Tuning a minibinder against a Chitinophagaceae DUF6265 protein

The starting design is a 91-residue helical minibinder that lays its fourth helix across the strands of a DUF6265 family protein from Chitinophagaceae. Its first helix and an acidic loop add contacts alongside. The structures and effects described here come from a structure prediction model, not from measurement, and may not reflect real binding.

Target: MKRALLSCVLTIFTTAVSGQGATDFPKLNWLEGSWKKMNTKPGRSGHEKWESITPSPMKGIGITLQGKDTVFWEKLELVVKEDAIYYVADVQGNKEPTWFKITSIGNNGFTCENDDHDFPKKIVYEKEDRKMKVTISGNGKSVGFLFEKG

Starting binder: NLEEEIEAIIKAIERFVKFDERLARKFRRFMREYRRLKRKGASPSAIAGMLKKVAAKLLEDDDDDDDEIDVDDYIFARLILAFIRLVAALQ

A model of the two together, with the target as the first chain:
């Protein structure tokens, strides 16, 4: 009785859609709008606001206030370059923007990374309902930011 | 100009640390060293180099086994690094 060799399965992962290519950019649409920073000390406030220019980029701004005074800011973008999606952070005081490549993307969040950056090396956005958590990490350390839509 | 940017970031840091005595004390130590180096006539690059060492020590003083950094400590570190970058650019 001859054993049938298992045919070489060409991996057609119709369920394994690419999670970080340019066609995945619409998965970021949930980010559009204004997100209020929730984990602040008294007298401190902040927000992160995103707007979309279809098909790209999305442009964001993060602001931290003490009373009515802005004390920290960052300019953010989500852009397509060379068939990949990048998170570009121009943080107050940086000489130039830092580019983080999206390495994982779904309908409720994304991960982006730059191993050459000192800190952070990794940024994770996670959405649940009207809440968003942003975690930045590297070198065994992390910072968590909590937001709520509106 | 760069001098105006340096004054602006000093004021931003002063406002940021206003209600946090631990960070306010760190900023006063940092500024005392900055002013000392300026009075001695050190070059902008020498000042920036020494301030990087001061900042690293000040930020490590609160280093513990906790992997999670407080948001305010992170922002303070970012503002201090921004200050140092502006000083280095004075050339």
């Amino acid at each position: 009785m001859k054993r049938a060799l298992l045919s070489c399965v060409l991996t057609i992962f119709t369920t394994a859609v690419s999670g970080q290519g340019a066609t995945d950019f619409p998965k970021l649409n949930w980010l559009e709008g204004s997100w209020k920073k929730m984990n602040t000390k008294p007298g401190r406030s902040g927000h992160e606001k995103w707007e979309s220019i279809t098909p790209s980029p999305m442009k964001g701004i993060g602001i931290t206030l003490q009373g009515k005074d802005t004390v920290f800011w960052e300019k953010l973008e989500l852009v397509v370059k060379e068939d990949a999606i990048y998170y570009v952070a121009d943080v107050q005081g940086n000489k130039e923007p830092t580019w983080f490549k999206i390495t994982s993307i779904g309908n409720n969040g994304f991960t982006c990374e730059n191993d050459d950056h000192d800190f952070p090396k990794k940024i994770v956005y996670e959405k649940e309902d009207r809440k968003m958590k942003v975690t930045i990490s590297g070198n065994g350390k992390s910072v968590g930011f909590l937001f709520e839509k509106g | 100009n760069l001098e105006e940017e340096i004054e602006a970031i000093i004021k931003a840091i002063e406002r940021f640390v206003k209600f946090d005595e631990r960070l306010a004390r760190k900023f006063r130590r940092f500024m005392r060293e900055y002013r000392r180096l300026k009075r001695k006539g050190a070059s902008p690059s020498a000042i920036a180099g020494m301030l990087k060492k001061v900042a690293a020590k000040l930020l490590e003083d609160d280093d513990d086994d906790d992997d999670e950094i407080d948001v305010d400590d992170y922002i303070f570190a970012r503002l201090i690094l921004a200050f140092i970058r502006l000083v280095a650019a004075l050339q």

The binder's Tyr74 lies against the target's Phe119, Ile136, Val143 and Phe145, while its Ile75, Arg78 and Leu79 gather around target Phe72. Binder Asp20, Asp70 and Asp72 pair with target Lys41. This design is the first baseline, and each variant is built on and compared with the baseline of the moment. Swaps always refer to binder residues.

With Leu79 to Glu, predicted binding falls below the baseline. Both side chains rest on target Phe72, so the contact survives, but a carboxylate is probably a poorer partner for an aromatic ring than leucine is.

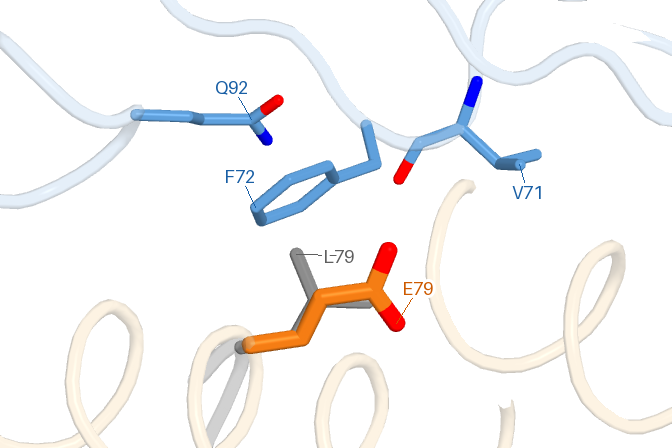
Leu79 to Glu near target Val71, Phe72 and Gln92, with the old side chain gray, the new one orange and target residues blue. Throughout, dashed lines are the polar contacts of just the one model drawn; the text follows the consensus of the predictions, so the two can differ.

The computed outcome of Asp67 to Tyr, Ile69 to Trp and Arg85 to Ser is a loss of binding. Trp69 reaches target Phe119, but positions 67 and 69 both lose their backbone hydrogen bonds to target Ser142, and Ser85 is too short to keep arginine's contact with target Lys95. Any of these could contribute.

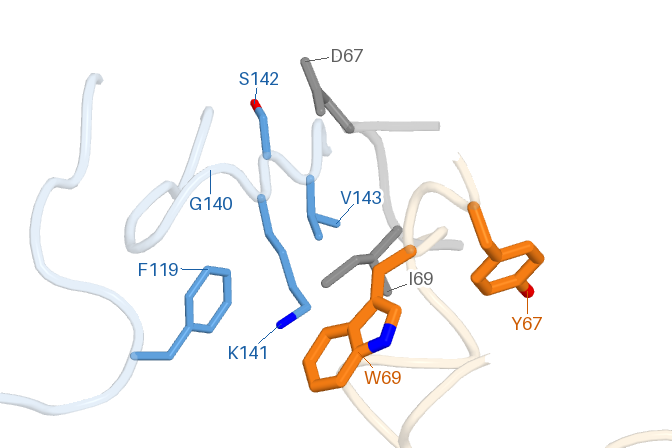
Ile69 to Trp and Asp67 to Tyr, with target Phe119, Lys141, Ser142 and Val143.

Per the model, combining Asp67 to Leu, Asp72 to Tyr and Arg78 to Leu probably leaves affinity about the same, so the baseline stays. Tyr72 trades salt bridges to target Lys41 and Arg44 for packing against those residues, Thr40 and Thr64. Leu78 keeps target Phe72 but drops the hydrogen bond to Asn94, and Leu67 keeps its backbone bond. The added packing may offset the lost polar contacts.

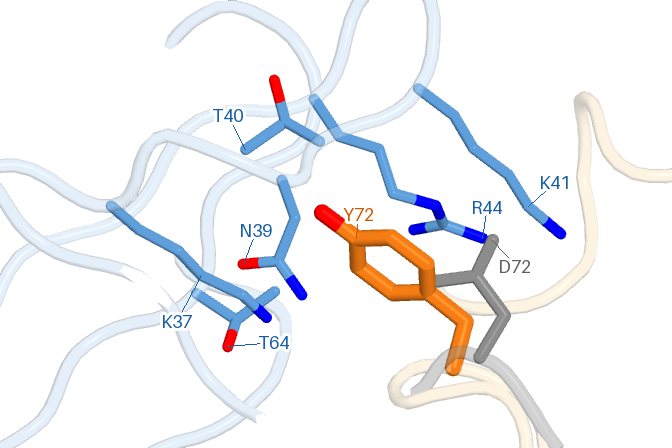
Asp72 to Tyr among target Thr40, Lys41, Arg44 and Thr64.

For Phe16 to Glu, in the first helix, the predicted change in binding is a decrease. The phenyl ring lay against target Arg44 and Val71. Glutamate keeps the backbone hydrogen bond to Arg44 and adds a salt bridge, which apparently cannot repay the lost packing.

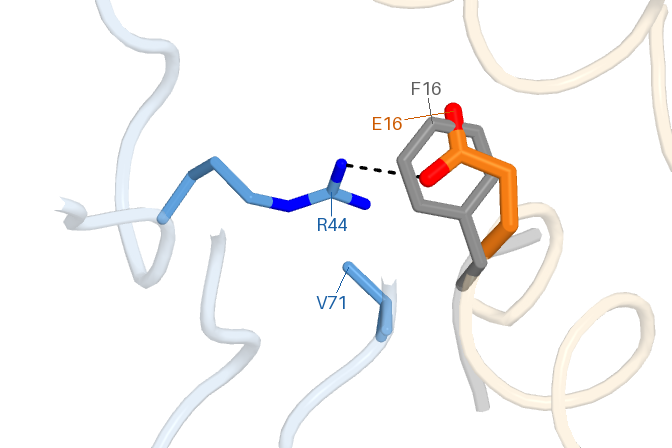
Phe16 to Glu beside target Arg44 and Val71.

The variant with Phe16 to Val, Glu68 to Ile and Leu79 to Ile is predicted to bind less well than the baseline. Val16 still meets target Val71 but no longer lies along Arg44. Position 68 stays peripheral and Ile79 still touches target Phe72. The missing ring is a plausible cause, though it is not isolated here.

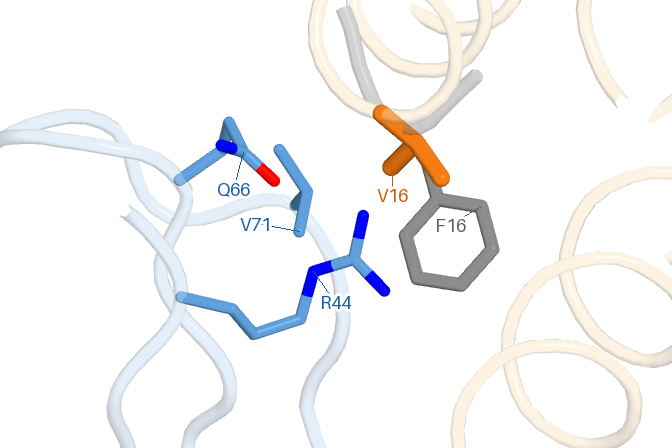
Phe16 to Val with target Arg44, Gln66 and Val71.

The modelled outcome of Tyr74 to Glu is a large loss of binding. Glutamate still touches target Ile136, Val143 and Phe145 but loses Phe119, and the binder shifts position. Putting a charge in this hydrophobic patch likely costs water contacts that nothing there can replace.

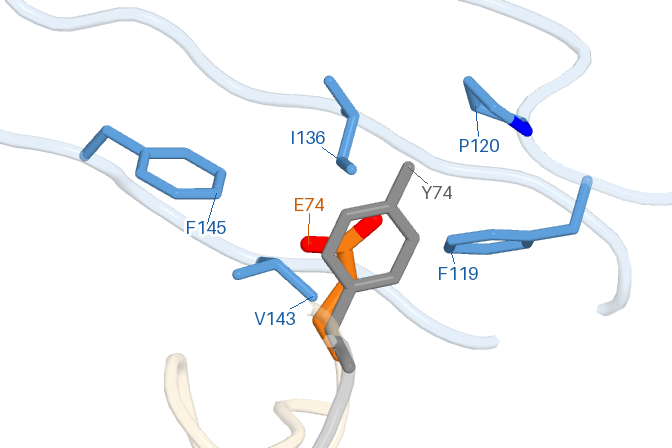
Tyr74 to Glu against target Phe119, Ile136, Val143 and Phe145.

According to the model, Tyr74 to Gln, Leu79 to Tyr and Arg85 to Lys together lower affinity sharply. The binder cannot be placed reliably, so there are no new contacts to interpret. The result fits a need for the ring at 74, though the other swaps may share the blame.

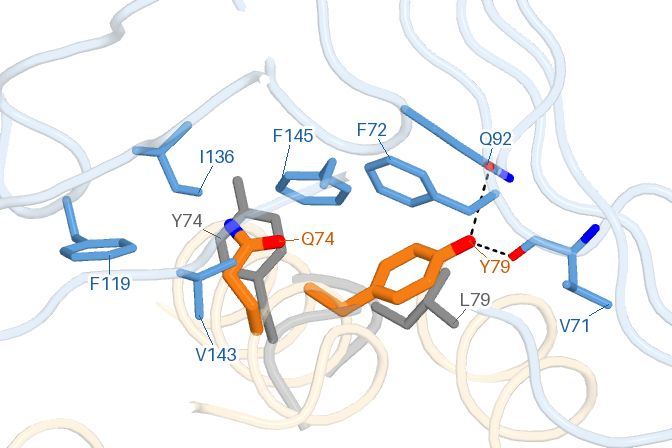
Tyr74 to Gln and Leu79 to Tyr, with target Phe72, Phe119, Val143 and Phe145.

For Ile9 to Gln, Ile69 to Leu and Ala77 to Leu, predicted binding increases, and this becomes the baseline. Ala77 had no lasting contact, whereas leucine reaches target Phe119. Leu69 keeps target Lys141 and the backbone bond to Ser142 but leaves Val143, and Gln9 only grazes target Gln92 and Gly93. Binder Arg78 also moves from target Phe72 and Asn94 to a salt bridge with target Glu74, and binder Arg85 pairs with target Asp118. Covering more of Phe119 is an appealing explanation, but the credit belongs to the set.

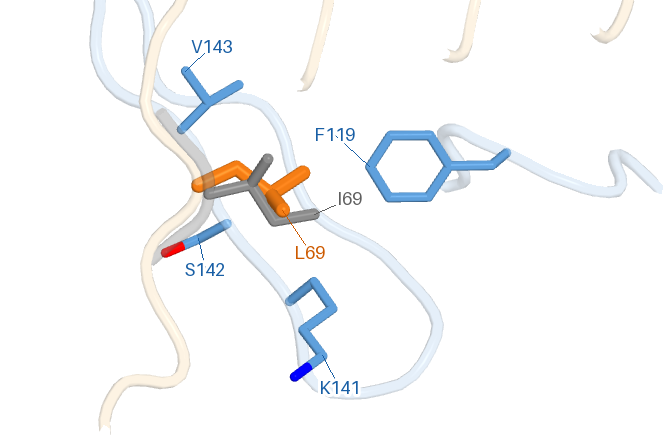
Ile69 to Leu near target Phe119, Lys141, Ser142 and Val143.

With Gln9 to Gly, Arg15 to Ile and Leu79 to Val, computed binding drops far below the baseline. Ile15 picks up target Gln66 and Asp69, but Gly9 loses touch and the shorter Val79 leaves target Phe72. The binder shifts, breaking the contact between its Leu77 and target Phe119 and the salt bridge from its Arg78. Glycine may also destabilize the first helix.

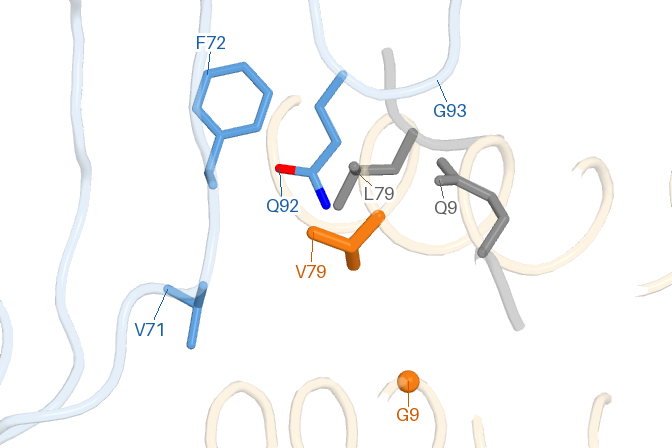
Leu79 to Val and Gln9 to Gly, with target Val71, Phe72, Gln92 and Gly93.

The expected outcome of Arg15 to Thr, Ile75 to Arg and Arg85 to Pro is a large loss of binding. Position 15 stays marginal. Arg75 keeps target Phe72 and gains Phe145, a hydrogen bond to Thr64 and a salt bridge to target Glu74, but it sits close to the like-charged Lys37. Pro85 gives up arginine's bonds to target Asn94 and Asp118 and probably distorts the helix. Repulsion and distortion are both reasonable suspects.

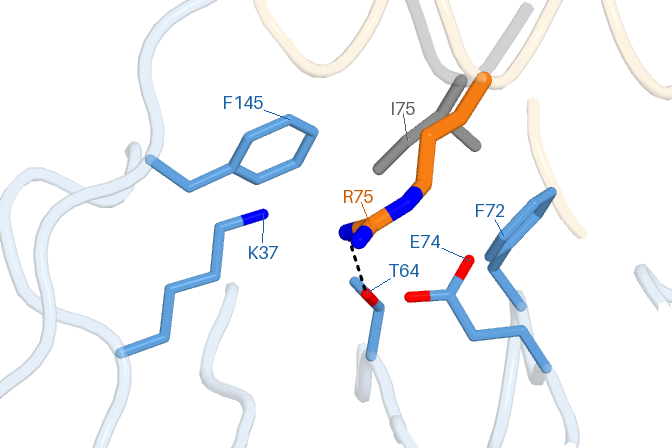
Ile75 to Arg among target Lys37, Thr64, Phe72, Glu74 and Phe145.

Per the model, Ala82 to Leu probably lowers affinity. Alanine sits snugly against target Gly93 and Asn94, while leucine only brushes that loop, and binder Arg78, Leu79 and Arg85 each lose a contact. The larger side chain seems to prop the helix away.

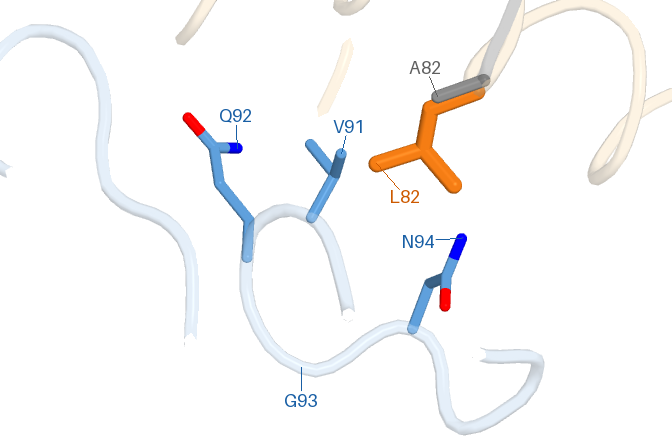
Ala82 to Leu at the target's Val91, Gln92, Gly93 and Asn94.

For Glu5 to Asp, in the first helix, the prediction is an increase in binding, and the swap joins the baseline. Both acids form a salt bridge with target Lys95, and elsewhere binder Asp66 gains a backbone hydrogen bond to target Lys141. These contacts don't clearly explain the gain.

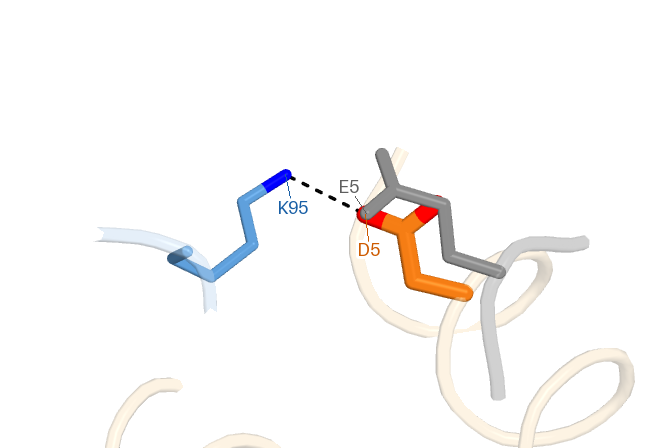
Glu5 to Asp beside target Lys95.

The variant with Phe16 to His, Leu69 to Phe and Leu81 to Ser is predicted to bind far less well than the baseline. His16 hydrogen-bonds to target Arg44 but loses the packing on it and on target Val71. Phe69 adds target Phe119 and Val143 while losing the backbone bond to Ser142, and Ser81 lets go of Phe119. Making two hydrophobic contacts polar may explain much of this.

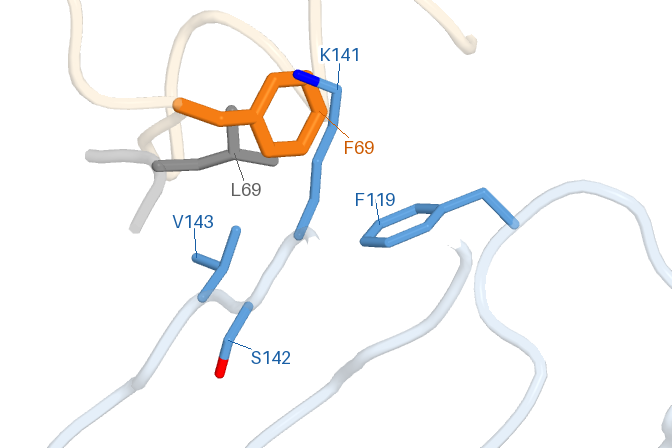
Leu69 to Phe with target Phe119, Lys141, Ser142 and Val143.

The computed outcome of Val71 to Glu is no real change in binding, and valine stays. Glutamate keeps the contact with target Phe145 and adds salt bridges to Lys37 and Arg44, but binder Phe16 loses its hold on Arg44. The two positions may be competing for the same arginine.

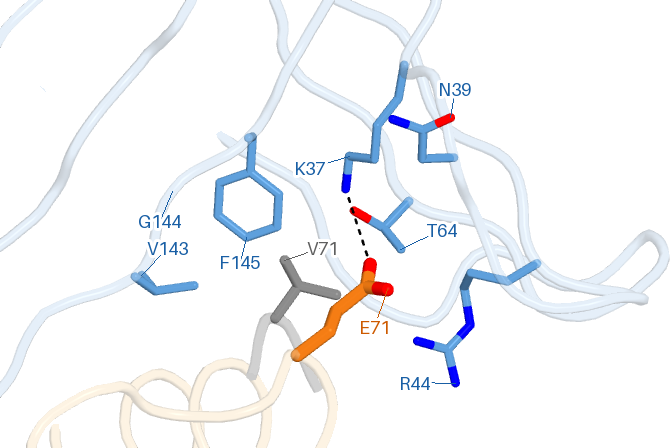
Val71 to Glu among target Lys37, Arg44, Val143 and Phe145.

According to the model, Leu59 to Met, Leu69 to Tyr and Asp70 to Glu together boost affinity, making this the baseline. The loop rearranges: position 69 leaves target Lys141 and Ser142 to lie against Lys41 and Pro42, while position 70 exchanges its Lys41 salt bridge for packing on target Val143. Met59, in the third helix, just grazes Lys141. Binder Phe16, Val71 and Tyr74 each gain a contact, which may outweigh the loop's lost backbone bonds, though no single swap can be credited.

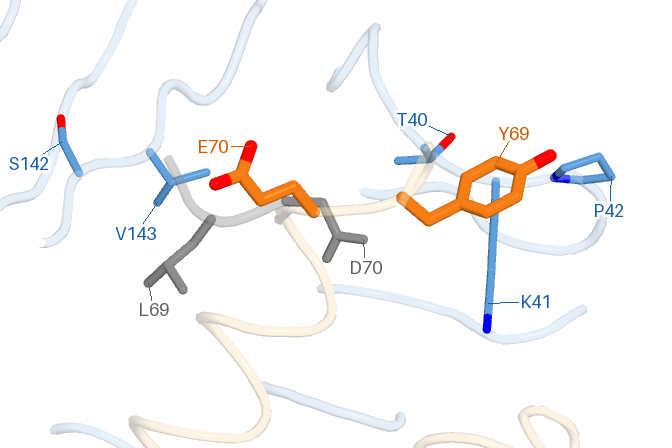
Leu69 to Tyr and Asp70 to Glu near target Lys41, Pro42, Ser142 and Val143, with the old binder laid onto the new pose.

That variant is the best overall, with a confidently modelled interface and predicted binding far better than the start. It carries Asp5, Gln9, Met59, Tyr69, Glu70 and Leu77.

Final binder: NLEEDIEAQIKAIERFVKFDERLARKFRRFMREYRRLKRKGASPSAIAGMLKKVAAKLMEDDDDDDDEYEVDDYIFLRLILAFIRLVAALQ

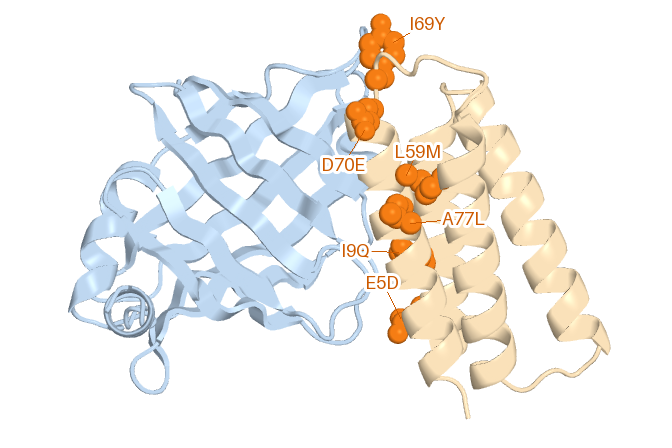
The final complex, with the target pale blue, the binder pale orange and side chains that differ from the start as orange spheres.

The predictions favor a binder that covers this target's exposed hydrophobic residues. That means an aromatic ring at binder position 74 for target Phe119 and Val143, phenylalanine at 16 for target Arg44 and Val71, and aliphatic side chains at 75 and 79 around target Phe72. The best design also has leucines at 77 and 81 on Phe119 and tyrosine at 69 on Lys41 and Pro42, though these were never tested alone. Position 82 should stay small against target Gly93.

Charges appear to fit best where they have partners: binder acids at 20 and 72 facing target Lys41 and Arg44 (tyrosine at 72 was tolerated in combination), and binder arginines at 78 and 85 facing target Glu74 and Asp118. The predictions disfavor acids at 16, 74 and 79, bulk at 82 and, less certainly, glycine or proline within the contacting helices. An extra salt bridge is not expected to help when it comes at the cost of good packing.